# Fitting a nanobody to the helices of FliS

A helical surface that mixes greasy side chains with charged ones poses a chemical problem. Covering the hydrophobic groups releases water and is usually favorable, but any polar group buried along with them needs a new partner. Our target, the flagellar secretion chaperone FliS from Actinomycetota, presented such a surface. Every structure and outcome here was computed, and none rests on a binding measurement.

Target sequence: MSSYAAPRAARDAYRDNAVLTASPAGLVVMLYDGIGRFLRQAAAAMEDGDRATASARMQRAEAIISELQVTLDHERGGEISGRLAEIYGFWRRHLDAARVEQDPTKLRHVISQAAELRGAFAAISG

Starting nanobody: QVQLVESGGGLVQAGGSLRLSCAASGFDVSKYANWWYRQAPGKEREWVAAITPIGGLIWYADSVKGRFTISRDNAKNTVYLQMNSLKPEDTAVYYCNVAQLIKLLRFKNYWGQGTQVTVSA

Structure prediction before any mutation:
Amino acid sequence: MSSYAAPRAARDAYRDNAVLTASPAGLVVMLYDGIGRFLRQAAAAMEDGDRATASARMQRAEAIISELQVTLDHERGGEISGRLAEIYGFWRRHLDAARVEQDPTKLRHVISQAAELRGAFAAISG
Amino acid sequence: QVQLVESGGGLVQAGGSLRLSCAASGFDVSKYANWWYRQAPGKEREWVAAITPIGGLIWYADSVKGRFTISRDNAKNTVYLQMNSLKPEDTAVYYCNVAQLIKLLRFKNYWGQGTQVTVSA
């Protein structure tokens, strides 16, 4: 349950965490990585029938999504901030559905999208 | 107009404490992540601490973990750095920083002018 074969990108990201917190783009990368970690833990807990752990991990991921949503500045962020707002709203609704249905595949869908966004911000982090 | 002003620096003996303040005006500090950095003479600027907009996540450089605490008072629109157990190697100009995501996945950074901290042996 706890052991995942680490993707190549994930191994590289872990190696750079201290440097990532030194920049705004790097901090966003760290937040996306946190969402992925907590939702993977929640998915594993759902598969084990441990609803309490799944709920606690999802709440941690939802708290991170709230941090990301607060950072959006529609006036200066333009079209990109609007697209991110739509994605984060979708994540909240998808997590709500996953919680009601106890459906770990919905969690993995959010994990995959967070990994894609992580890549975009990692490319602009110095 | 956006402005960050650091204060609270000074001369202190090793083992002592200081509390730095970063007062923000022209924007709501609670909507952005906040950083503290420091720069010693002749050295590159070093990241010290970060706090997320809601304050749910906080990080510290290894060199200050357990001694420094970042916090924020949203009512005063101010970020703080509490520095305890100060060492001579903590001597530096301390800067606060805020960044906003703007077009094309770029960040606009705002910096204060810095406040000097000097720790004598």

Numbering runs sequentially along each chain, without an antibody scheme. At the outset, the binder's W35, in CDR1, lay against target residues from T21 to L27. The CDR2 loop gathered around the target's E67, while CDR3 reached its P24, R76, I80 and F121. Each variant was made from the best design so far.

## 1. Y110V

Y110V, in CDR3, weakened predicted binding and was dropped. The tyrosine had only grazed the target's R76, and valine found no lasting partner. Yet the binder shifted, and its L105 and F107 both left the target's F121. Perhaps the tyrosine had helped position the loop.

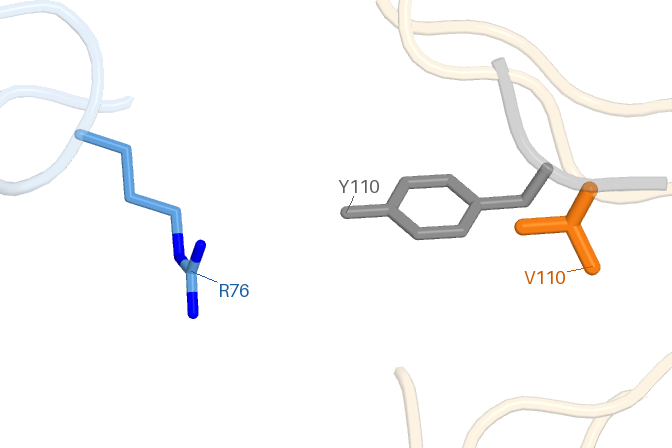
Y110V beside the target's R76, with the old side chain gray, the new one orange and target residues blue. Each close-up shows one of several predicted models, with close polar atoms joined by dashes; the description keeps to bonds found in a majority of the models.

## 2. G55I and F107L

Together, G55I and F107L brought a large predicted loss. The backbone of G55 had hydrogen-bonded to the target's E67, and F107 had covered its P24, A25 and F121. The variant could not be placed reliably, so neither a crowded CDR2 turn nor the missing ring could be singled out.

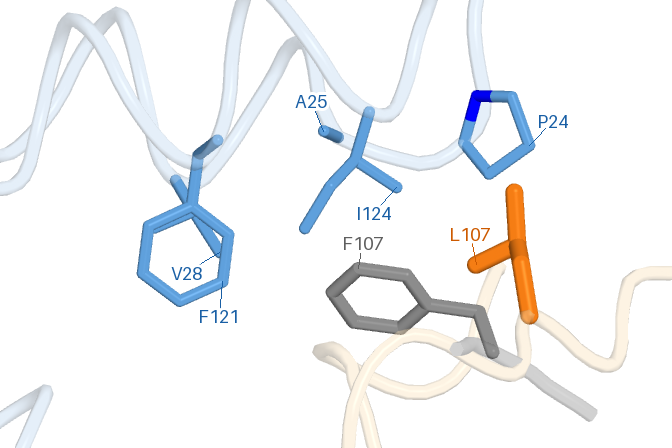
F107L with the target's P24, A25 and F121.

## 3. L105I

Predicted binding was far weaker with L105I, and the starting design stayed. This CDR3 leucine had rested against the target's I80 and F121. Isoleucine branches closer to the backbone and may have disturbed the loop, but no trustworthy complex emerged to check that idea.

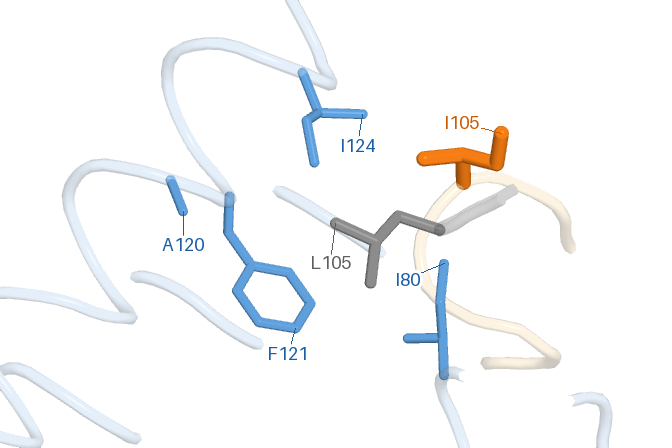
L105I with the target's I80, A120, F121 and I124.

## 4. Q100R and I102F

Q100R with I102F, both in CDR3, gave a predicted gain. Glutamine had hydrogen-bonded to the target's R76; the longer arginine bonded instead to the backbone of its T71 and L72 and lay against D73. Phenylalanine settled against the target's R76, which isoleucine had merely brushed. Arginine's hydrogen-bond donors suit exposed carbonyls, and a flat ring suits an arginine neighbor, so either could have helped. Both were carried forward.

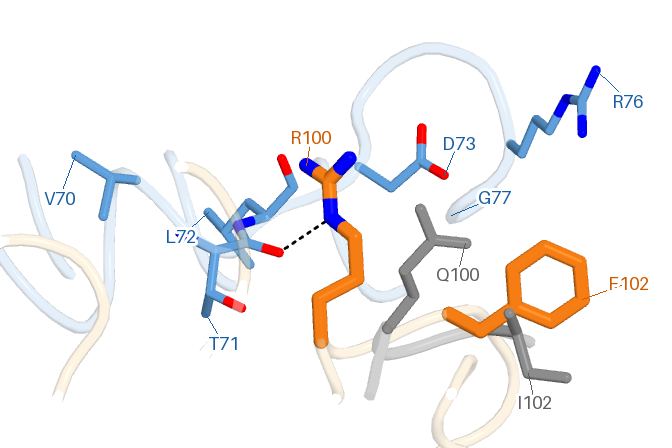
Q100R and I102F with the target's T71, L72, D73 and R76.

## 5. G55A and L101D

Combining G55A and L101D made predicted binding much weaker. G55 had bonded to the target's E67, and L101 had touched its F121, but the variant's placement was too uncertain to interpret. A carboxylate beside a hydrophobic ring could be costly, as could a methyl group in a glycine turn.

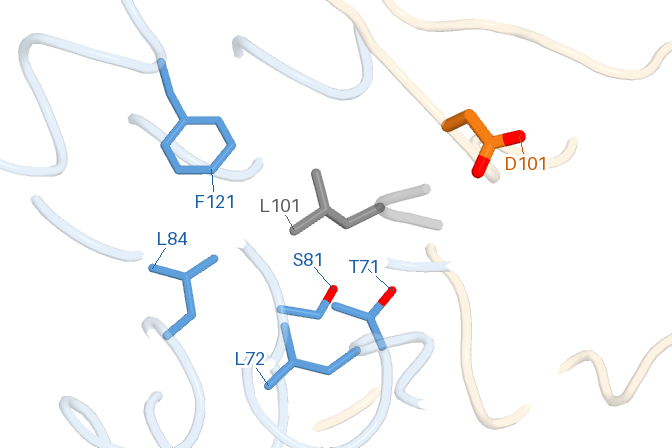
L101D, laid onto the earlier design's pose, with the target's L72, L84 and F121.

## 6. I54L

I54L, in CDR2, produced a predicted loss. Leucine kept the same target partners, S66, E67 and V70, and the backbone bond to E67, so local contacts did not explain the result. The binder did shift, with its A99 leaving the target's P24 and its L101 moving from the target's F121 to T71.

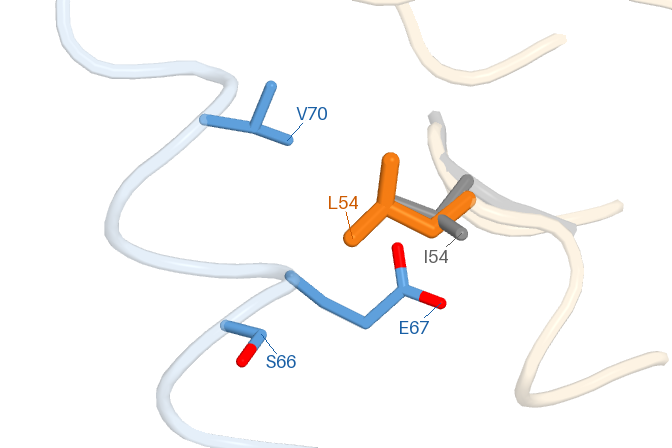
I54L with the target's S66, E67 and V70.

## 7. P53E and I54V

A large predicted loss followed P53E and I54V. The binder adopted a different pose, in which glutamate lacked even proline's faint contacts. Valine touched the target's I64 and E67 but lost isoleucine's backbone bond. Removing a rigid proline, adding an acid near the target's E67 or shortening the isoleucine could each have unsettled CDR2.

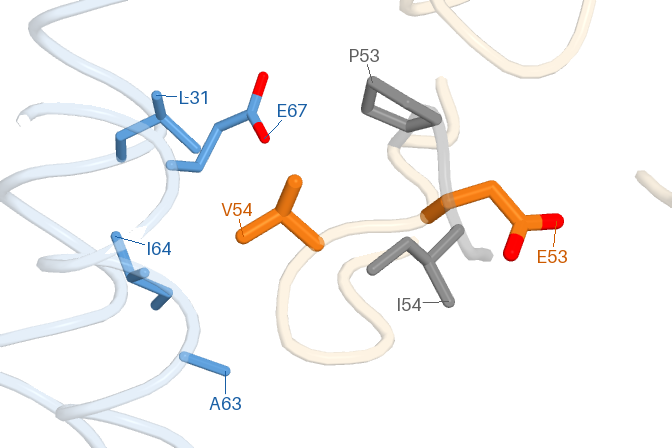
P53E and I54V with the target's I64 and E67, the old binder laid onto the new pose.

## 8. R100H and F102H

With R100H and F102H, predicted binding was weaker. H100 lost arginine's bonds to the target backbone. As the binder shifted, H102 moved among the target's L68, T71, L72 and L84 and hydrogen-bonded to its Y88. These new contacts apparently did not repay the lost bonds, or the cost of placing a polar ring among leucines.

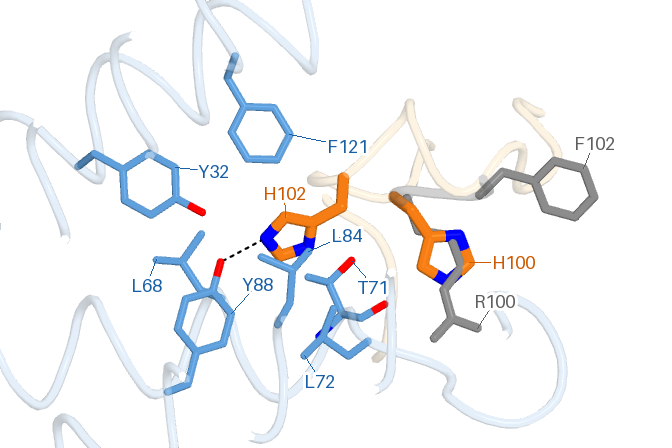
R100H and F102H with the target's L68, L72, L84 and Y88, the old binder laid onto the new pose.

## 9. W35K

W35K sharply weakened predicted binding. Tryptophan had done two jobs on the target, bonding to the backbone of T21 and covering S23, P24 and L27. Lysine offered a bond to the S23 backbone, but its thin, charged chain presumably could not replace the broad ring.

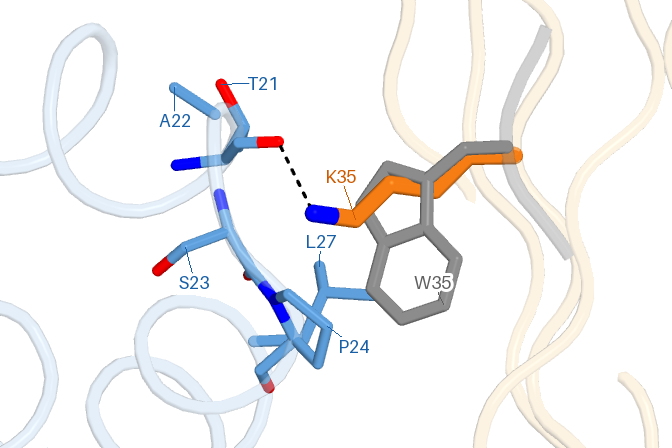
W35K with the target's T21, S23, P24 and L27.

## 10. L57F and K108S

Predicted binding grew stronger with L57F and K108S, making this the best design so far. In CDR2, leucine had touched the target's L31 and I64; phenylalanine spread along its R60, A63, I64 and E67. In CDR3, serine hydrogen-bonded to the target's R76, where lysine had lacked a steady partner. The binder also shifted, bringing its L101 onto the target's P24, L27 and V28. Broader helix coverage and less positive charge near an arginine were both plausible contributors.

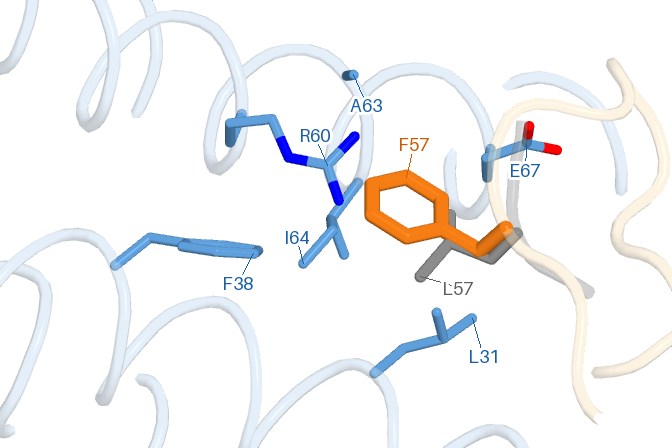
L57F with the target's R60, A63, I64 and E67.

## 11. R100D

R100D led to a predicted loss. Arginine had sat near the target's R76, so reversing the charge might have relieved repulsion. But the short aspartate gave up the bond to the target's L72 backbone and the contact with D73, itself an acid. Reach and hydrogen-bond donation seemed to matter more.

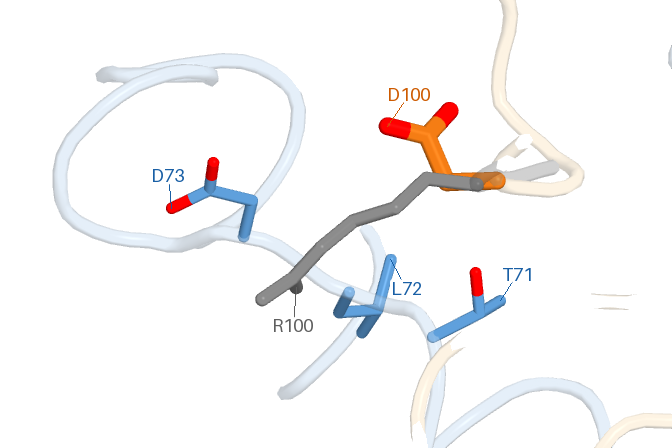
R100D with the target's T71, L72 and D73.

## 12. W35Q

Predicted binding fell steeply with W35Q. Glutamine retained contact with the target's L27 but lost A22, S23, P24 and the bond to T21. Since a neutral replacement also fared badly, lysine's charge was probably not the whole problem at this position.

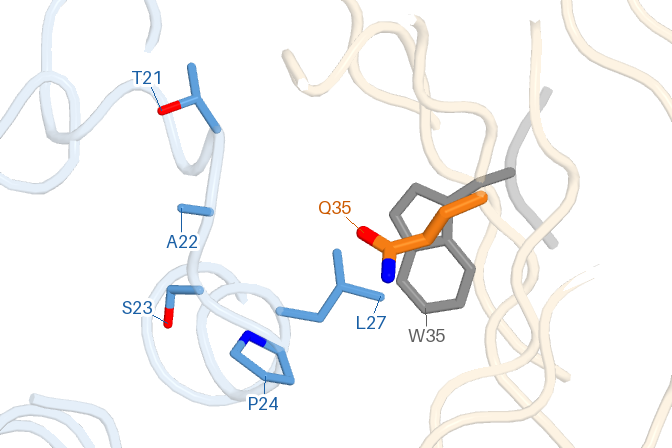
W35Q with the target's T21 through P24 and L27.

## 13. F102V

F102V resulted in weaker predicted binding. In the best design so far, the ring had come to occupy a largely hydrophobic target pocket lined by V28, L68, T71, L72, L84, Y88 and F121. Valine lay instead by the target's R76 and G77 in a shifted pose. Its new backbone bond to G77 apparently did not compensate for leaving the pocket.

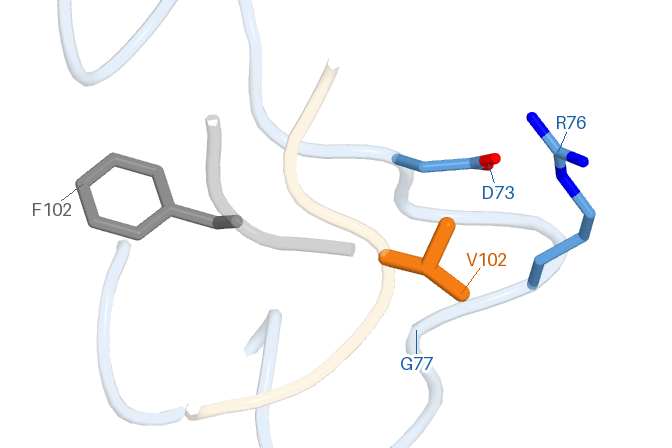
F102V with the target's D73, R76 and G77, the old binder laid onto the new pose.

## 14. F57W and F107S

F57W with F107S left predicted binding about the same, and neither was kept. Tryptophan held the target's A63, I64 and E67 while trading R60 for L31. Serine gave up F107's contact with the target's R76. Either both mutations were tolerated or their effects canceled.

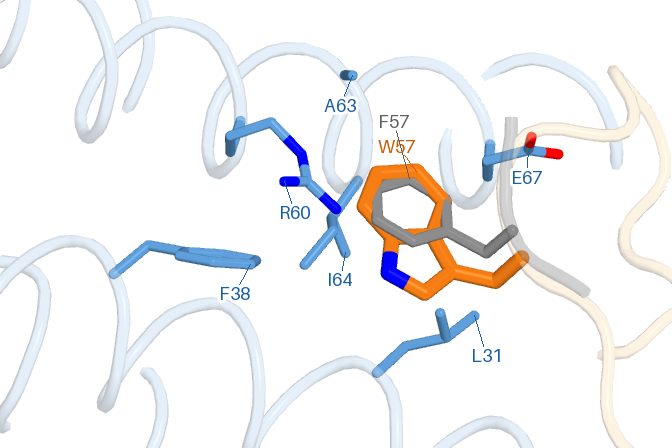
F57W with the target's L31, R60, A63, I64 and E67.

## 15. K31N and L104I

Predicted binding was essentially unchanged by K31N and L104I, so these too were set aside. In CDR1, asparagine preserved the backbone bond to the target's T71 and added a bond to V70. In CDR3, isoleucine exchanged a glancing contact with the target's F121 for G77 and I80. Added contacts alone did not ensure progress.

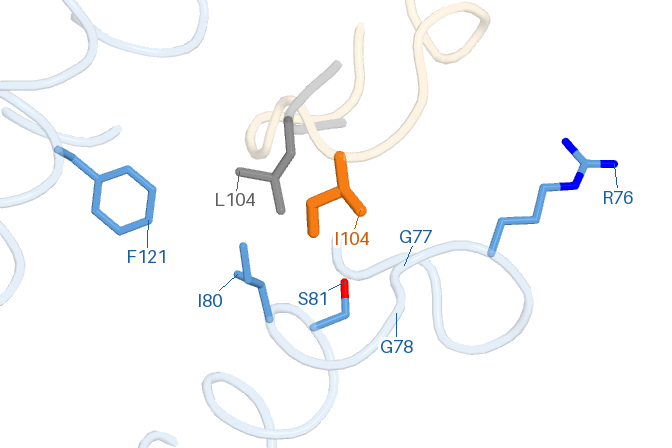
L104I with the target's G77, I80 and F121.

## 16. L104F

L104F delivered a predicted gain and was carried forward. Where leucine had skimmed the target's F121, phenylalanine lay against its I80, S81 and L84, probably burying more hydrophobic helix surface. Elsewhere, the binder's K31 engaged the target's D73 as the binder's R100 let go of it, and framework residue D62 bonded to the target's Y14.

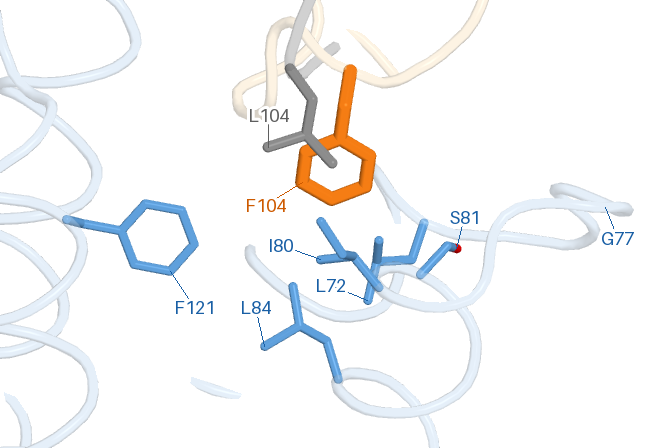
L104F with the target's I80, S81, L84 and F121.

## 17. W35L and P53N

The pair W35L and P53N made predicted binding far weaker. Leucine kept none of tryptophan's steady contacts. Asparagine added a backbone bond to the target's E67 and contact with T71, but the binder shifted and its K31 lost the target's T71 and D73. Earlier variants made the missing tryptophan the likelier cause, though P53N may have contributed.

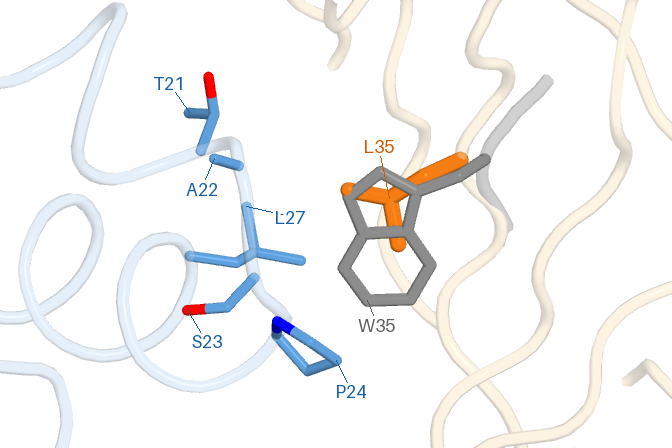
W35L with the target's T21, A22, S23, P24 and L27.

## 18. W35L and R100G

W35L with R100G gave a large predicted loss. Leucine scarcely reached the target's T21 and L27, while glycine surrendered arginine's bond to the target's T71 backbone and its salt bridge with E75. With two separate patches disturbed, the loss could not be assigned to one mutation.

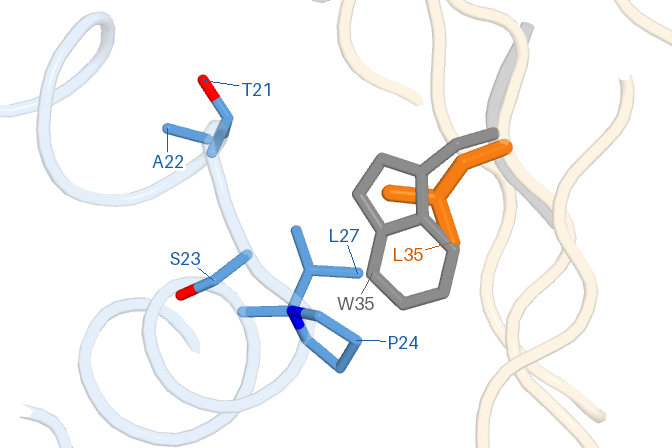
W35L beside the target's T21 through P24 and L27.

## What this target wants from a binder

The best design overall was variant 16, carrying L57F, Q100R, I102F, L104F and K108S. Its predicted binding was far stronger than the starting nanobody's, and its interface was modeled with confidence.

Final nanobody: QVQLVESGGGLVQAGGSLRLSCAASGFDVSKYANWWYRQAPGKEREWVAAITPIGGFIWYADSVKGRFTISRDNAKNTVYLQMNSLKPEDTAVYYCNVARLFKFLRFSNYWGQGTQVTVSA

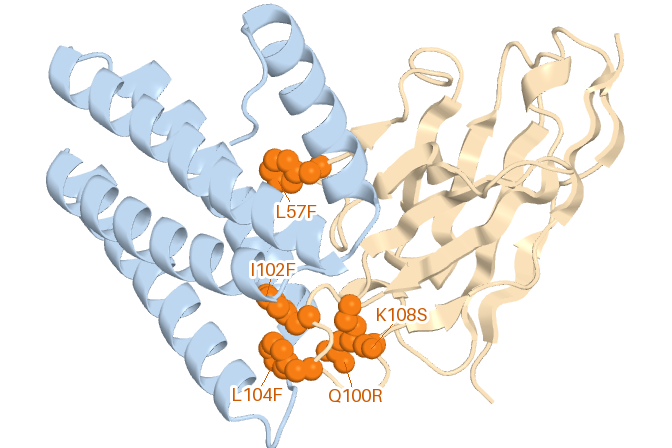
The final complex, with the target pale blue, the binder pale orange and side chains that differ from the start as orange spheres.

The predictions favored broad aromatic side chains on the target's helices. Foremost was the binder's W35, which combined a hydrogen bond to the target's T21 with coverage of P24 and L27. The binder's F102 filled the pocket around the target's L68, L72 and L84, and F104 covered the neighboring surface at the target's I80. Binder position 57 accommodated phenylalanine or tryptophan along the target's I64, although neither was tested alone.

They also favored partners for the target's polar groups. The binder's T52 and the backbone of I54 through G56 served the target's E67, while a long, positive R100 reached the target's T71 backbone and E75. The binder's S108 was retained, but its own contribution remained uncertain.

The predictions argued against replacing the binder's W35, shortening R100 or shrinking F102. They also suggested caution in the CDR2 turn, though P53 and G55 were only changed alongside other positions. Even swapping leucine and isoleucine at binder positions 54 and 105 brought predicted losses, suggesting that a side chain here needed a suitable shape as well as hydrophobicity.